Substitutions in a minibinder against CcmA

A methionine in a strand of the target is the landmark of this site, met by both the backbone and the side chains of the starting binder. The target is CcmA, a cell shape determination protein from Pseudomonadota, and the binder has 88 residues. All structures here are modeled, and every effect on binding is a prediction from them, not a measurement.

Target sequence: MWGNSKKGKVGKIQTLIGHGTEIKGDISFVSGLHLDGSIEGNLLAAEGAQGVVIISEQGQVSGDVHVPYLILNGTVNGDVHVSERIELHQKARVNGNVYYNLMEMSVGAEINGNMVHKKPLQSPRLEHDKDKKTKAETSISAKPAS

Starting binder: GKIVAEVRYRPPEDDDYPPGEATVEIDPDEFSAWVEDDDGFAVEITRVSAESFTVDAYMRRRNADGEYVYEPVPLNGVRLYEVDDDDQ

Predicted starting complex, target first:
Amino acid sequence: MWGNSKKGKVGKIQTLIGHGTEIKGDISFVSGLHLDGSIEGNLLAAEGAQGVVIISEQGQVSGDVHVPYLILNGTVNGDVHVSERIELHQKARVNGNVYYNLMEMSVGAEINGNMVHKKPLQSPRLEHDKDKKTKAETSISAKPAS
Amino acid sequence: GKIVAEVRYRPPEDDDYPPGEATVEIDPDEFSAWVEDDDGFAVEITRVSAESFTVDAYMRRRNADGEYVYEPVPLNGVRLYEVDDDDQ
């Protein structure tokens, strides 16, 4: 189950937008939402909403996403504002900026834009694994994993 | 195989920070990895679970007391992938 939500504790899914559905315009919601279709517009959780938004592999948003909890395995072309937690799964693609508090990225996930931590952690301790820094690991490869 | 984070930092044009690019690798059994280049751009990858990670970036600067501190900076791109052992 997504995050620690098993329905009944943290918002449950009350809206499903199925595969093949295309919506033009903004969507506002107060509970959980599962997107398998596409939206040309913004996806906006209402003030105080606690629902999880799940964007599946087939799900696509062309516009901005403002939600408390996001589980992304599809595509957002626009900015993502997540006030509590974002999980980027294997097929996740964000083309735009991501504003987040907590983030998890799975292998395969990709963000093309600024990643702005809403509440940055304190500066890392200088002694923590600093001795492992090496110049050989500072390189750029355009080749993804095969 | 190893998990690799490719990251980019592109400061705003009015920022004094130099641009940064880094590749950070983490082995399957590691909980975190850190890399820093000569310009002070640093990246940390931290394992949250067997299959998920966080990626954070910093820029090293001197504070008013002359001490090095790491200021969090936004990344301008992250791609997370796995490489075969033969490729690395």

That methionine is Met105. Binder Phe53 makes a backbone hydrogen bond with it, and binder residues 75 to 80 run along target residues 108 to 115. Each design modifies the reference, meaning the best binder so far, initially the starting sequence.

The first design is Asp56Gly, at a binder strand residue that only grazes target Tyr100. Our model suggests that Asp56Gly hinders recognition of the target. The complex cannot be placed reliably. So faint a contact explains little, but glycine may loosen the strand that carries Phe53.

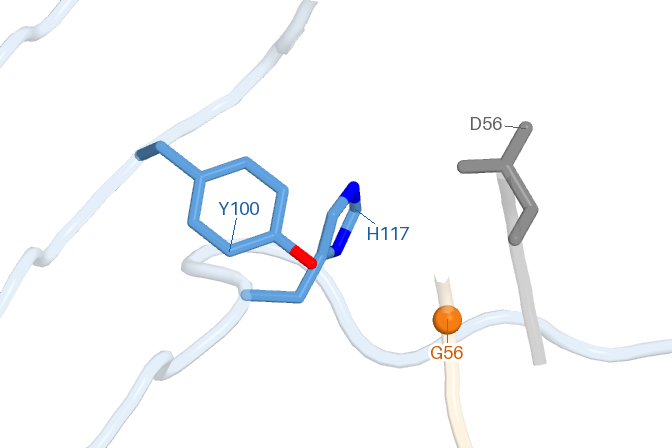
Asp56Gly near target Tyr100 and His117, with the old side chain gray, the new one orange and target residues blue. In every panel, a dashed line is a polar contact in that particular model; some don't hold up in repeat predictions, and the text doesn't count them.

Arg79Tyr replaces a binder arginine that rests against target Glu110. By the model's reckoning, the variant is a weaker binder than the reference. No dependable arrangement emerges. A neutral aromatic ring probably suits the neighboring carboxylate less well than a flexible, positive side chain.

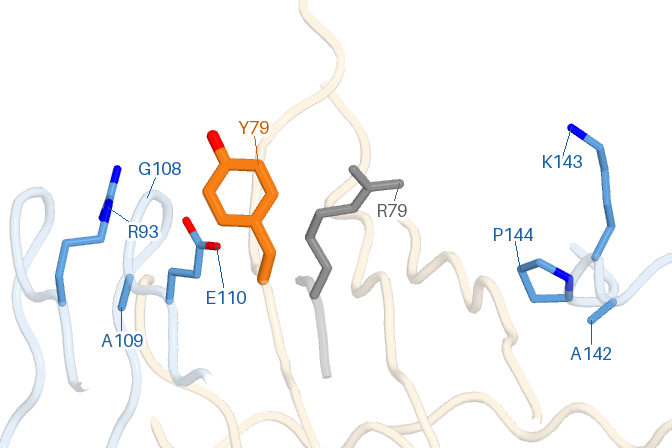
Arg79Tyr with target residues including Gly108, Ala109 and Glu110.

Glu51Arg reverses the charge of a binder loop residue that brushes target Met105, Ser106 and Val107. Once it is made, the predicted interaction is strengthened. The binder repositions, and Arg51 both leans on Val107 and makes a backbone hydrogen bond with it, while binder Ser52 settles against target Glu104. The gain plausibly comes from this closer fit, since no salt bridge appears. This design becomes the reference.

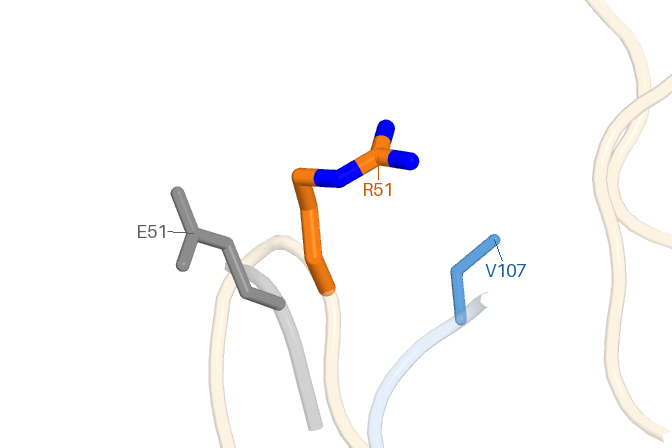
Glu51Arg beside target Val107, with the old binder laid onto the new pose.

Asn76Ala shortens a binder residue that hydrogen bonds to target Asn114 and, backbone to backbone, to Gly113. With Asn76Ala, the binder is expected to bind less avidly. In the shifted complex the Gly113 bond survives but the Asn114 bond is gone. A methyl group cannot replace the amide as a polar partner, which likely accounts for the loss.

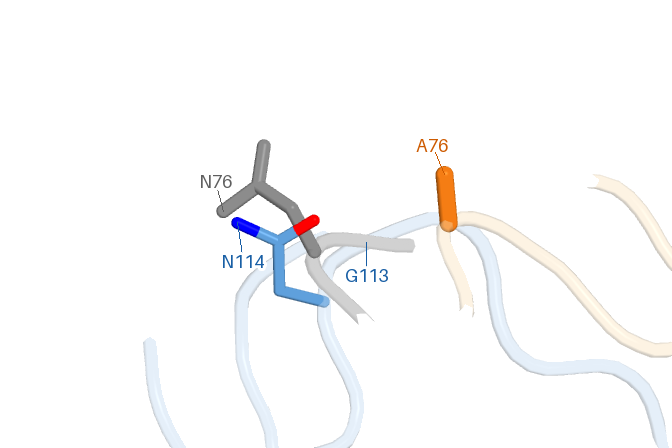
Asn76Ala with target Gly113 and Asn114.

Gly77Thr adds a branched side chain where the binder backbone hydrogen bonds to target Gly113. Our model suggests that it greatly hinders recognition. The binder finds no convincing position. Two glycines let the chains approach closely here, and threonine may crowd them or resist the required backbone shape.

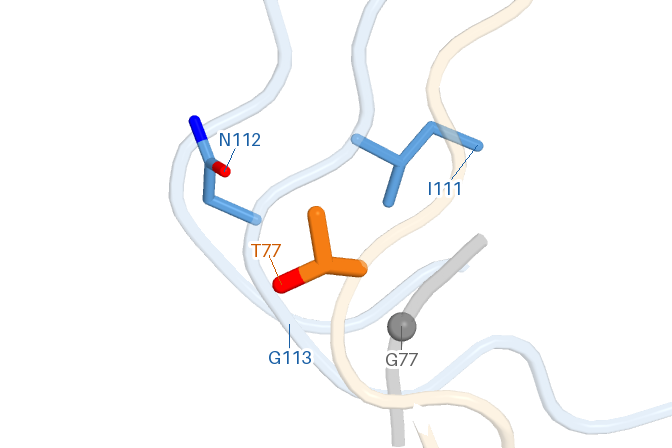
Gly77Thr with target Ile111, Asn112 and Gly113.

Leu80Ala trims a binder leucine that lies on target Met105 and makes backbone hydrogen bonds with Gly108 and Ala109. By the model's reckoning, this variant is a far weaker binder, and its placement is uncertain. Alanine could in principle make the same backbone bonds, so the missing hydrophobic cover on Met105 is the likelier cause.

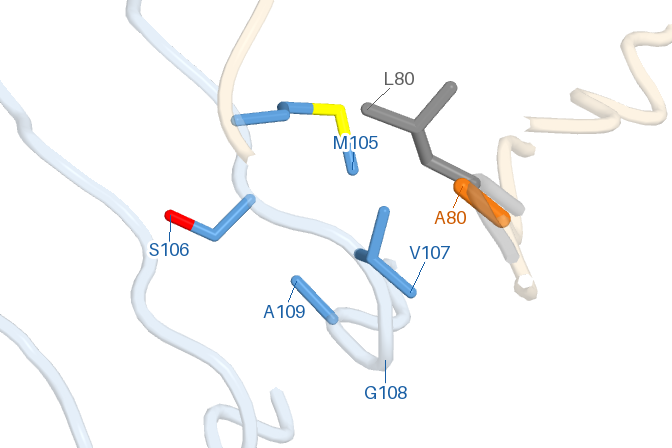
Leu80Ala with target Met105 through Ala109.

Glu44Ser changes a binder strand residue in marginal contact with target Lys132. Once it is made, the computed interaction is undermined. Ser44 has no lasting target contact. As the binder moves, its Arg79 gains a salt bridge with Glu110, but its Asn76 loses the backbone bond to Gly113. The lost pairing may outweigh the new bridge, though the contacts do not explain the movement.

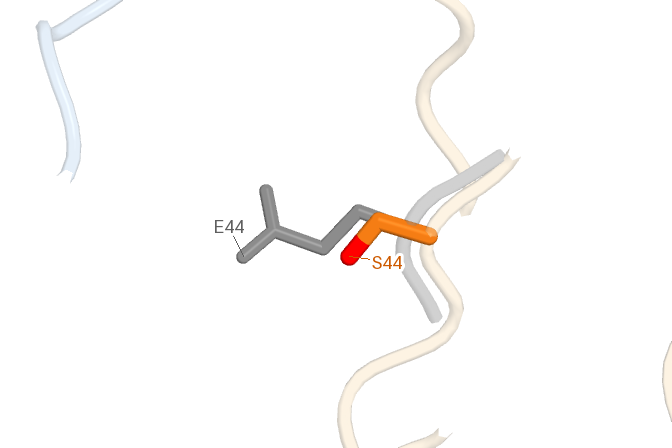
Glu44Ser, with the old binder laid onto the new pose and no target residue near enough to draw.

Arg79Glu returns to the binder arginine lying against target Glu110. With Arg79Glu, the modeled binder may well bind much less avidly. No trustworthy complex results. Tyrosine only removes the positive charge, whereas glutamate sets one carboxylate beside another, and repulsion would explain the larger penalty.

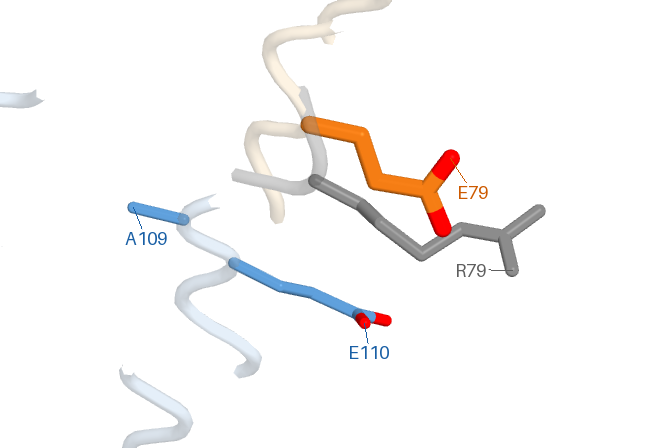
Arg79Glu with target Ala109 and Glu110.

Gly77Leu puts a large hydrophobic group on the binder glycine paired with target Gly113. Our model suggests that it severely hinders recognition, leaving the binding arrangement unresolved. Leucine and threonine differ in polarity and branching yet fare alike, which points to a lack of room or a need for glycine's backbone freedom.

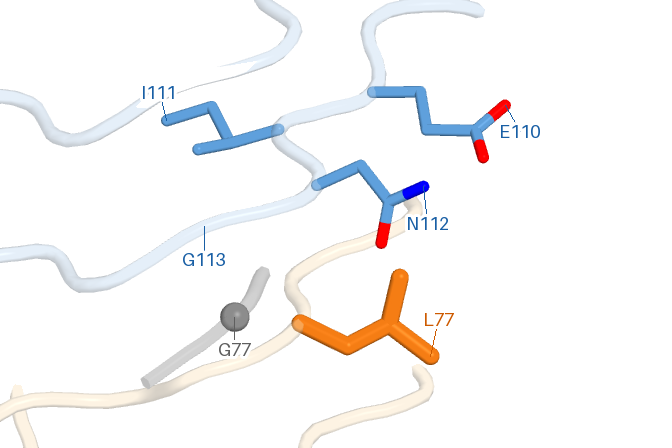
Gly77Leu with target Glu110 through Gly113.

Val78Ser makes a binder strand position smaller and polar. The valine touches target Met105 and Met115 and makes a backbone hydrogen bond with Ile111. By the model's reckoning, the variant is a stronger binder than the reference. Ser78 keeps all these contacts, and a shift brings binder Pro72 against target Pro120. Serine is an unexpected fit between methionines, and the local contacts do not explain the gain, though less bulk may let the chains settle. The reference now carries Glu51Arg/Val78Ser.

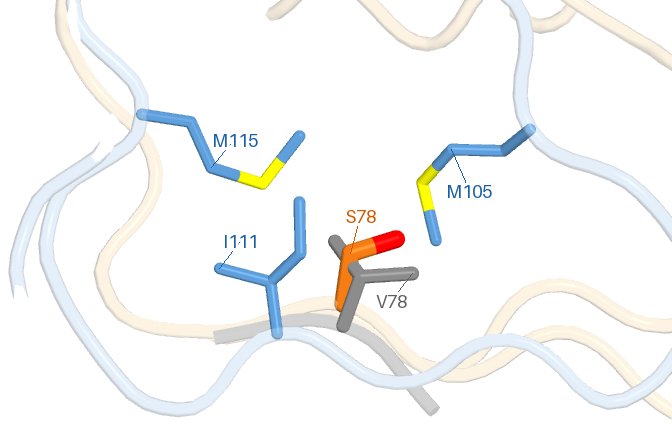
Val78Ser with target Met105, Ile111 and Met115.

Glu21Val alters a binder strand residue with no persistent target contact. Once it is made, the predicted interaction is roughly preserved. Val21 skims target Ser139, while a shift separates binder Trp34 from Arg125 and binder Pro72 from Pro120. These outlying contacts seem to count for little, and the substitution is not carried forward.

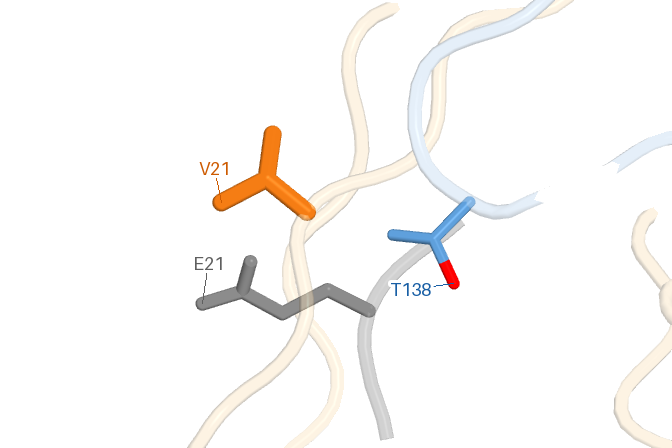
Glu21Val near target Thr138.

Tyr70Phe removes the hydroxyl from a binder residue that sits against target Arg125 and Leu126 and makes a backbone hydrogen bond with Ser123. With Tyr70Phe, the binder is expected to bind about as before. The complex adjusts, and Phe70 keeps only the Ser123 bond. Neither the hydroxyl nor contact with this short target helix appears essential. The reference retains tyrosine.

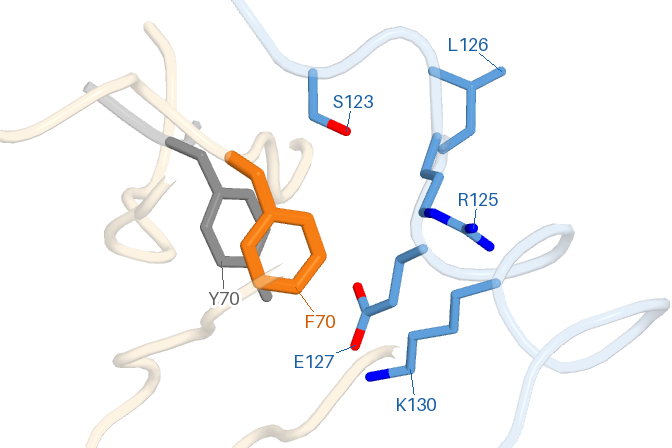
Tyr70Phe with target residues including Ser123, Arg125 and Leu126.

Pro74Val replaces a binder loop proline that only just reaches target Met115 and Val116. Our model suggests that it greatly enhances recognition. The binder reseats, with Val74 against target Asn114 and binder Arg8 gaining a hydrogen bond to the backbone of Ile111. Opening the proline ring frees the backbone, and valine favors an extended shape, which may help the following residues align with the target. Pro74Val joins the reference.

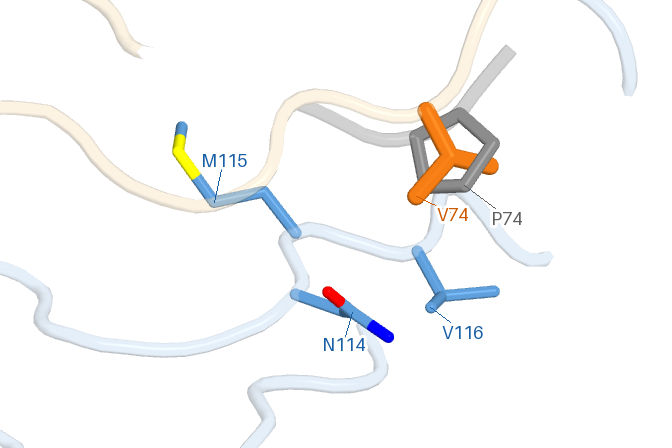
Pro74Val with target Asn114, Met115 and Val116.

Thr23His enlarges a binder strand residue in light contact with target Ile140 and Ser141. Once it is made, the modeled interaction is undermined. His23 merely grazes Thr138, although the shifted binder gains a hydrogen bond from Tyr70 to Ser123 and a contact between Val74 and Val116. The contacts give no clear cause; histidine may suit the binder strand less well than threonine. The reference is unchanged.

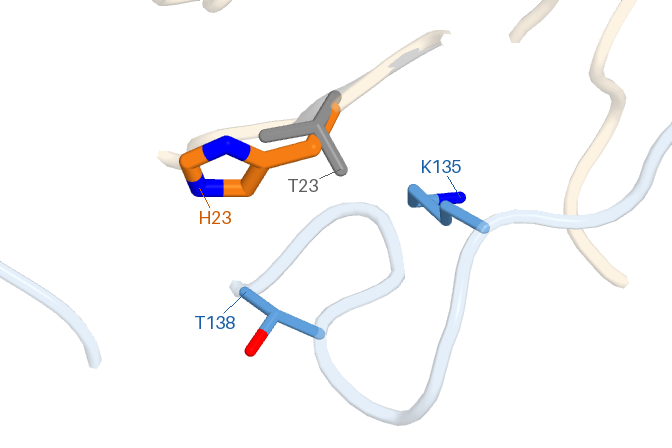
Thr23His near target Lys135 and Thr138, with the old binder laid onto the new pose.

Leu75Phe enlarges the binder residue that meets target Met115 through both its side chain and a backbone hydrogen bond. With Leu75Phe, the binder is predicted to bind far less avidly. Phe75 keeps both contacts, and binder Val74 and Asn76 come to rest on Val116 and Asn114, respectively. However, binder Ser78 leaves Met115, and Arg8 loses its bonds to Ile111 and Asn112. The rigid ring probably pushes the neighboring interface out of alignment.

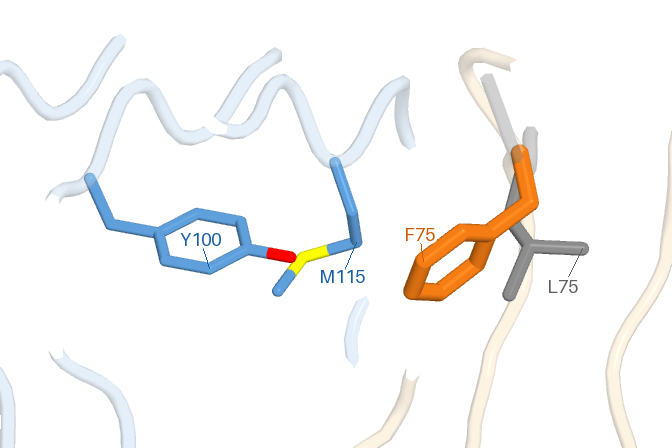
Leu75Phe with target Tyr100 and Met115.

Leu75Ser makes the same partner of target Met115 small and polar. By the model's reckoning, this variant is a much weaker binder than the reference. The backbone bond persists, but the side chain contact disappears and binder Arg8 again loses both bonds. New contacts from binder Val55 to Met115 and Trp34 to His128 apparently do not compensate. Together, the two substitutions suggest that this position needs both leucine's shape and its hydrophobicity.

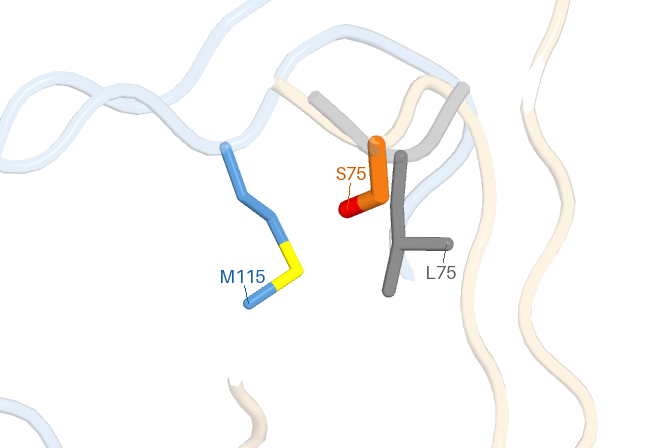
Leu75Ser with target Met115.

The best design overall is Glu51Arg/Pro74Val/Val78Ser. It is predicted to bind far better than the starting binder, with a confidently modeled interface.

Final binder: GKIVAEVRYRPPEDDDYPPGEATVEIDPDEFSAWVEDDDGFAVEITRVSARSFTVDAYMRRRNADGEYVYEPVVLNGSRLYEVDDDDQ

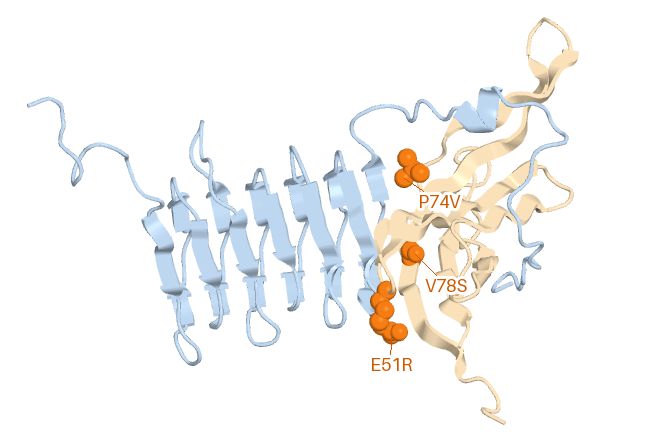
The whole final complex, with the target pale blue, the binder pale orange and the side chains that differ from the start as orange spheres.

The predictions favor a binder that pairs its backbone with target Met105 to Met115 and covers both methionines. Binder residues 75 to 80 carry much of this interface, supported by Arg51, Ser52 and Phe53 along target Glu104 to Val107 and by Arg8 at Ile111 and Asn112. The preferred binder side chains are leucine at 75 against Met115, leucine at 80 against Met105, a hydrogen bonding amide at 76 for Asn114 and a positive group at 79 beside Glu110. Glycine is favored at 77, serine over valine at 78, valine over proline at 74 and arginine over glutamate at 51.

The predictions argue most strongly against adding a side chain at binder position 77, placing an acid at 79, shrinking either leucine or putting an aromatic ring at 75. Binder positions 21 and 70 tolerate the changes tried, but light contact is no guarantee of freedom, since Thr23, Glu44 and Asp56 are each favored over their replacements.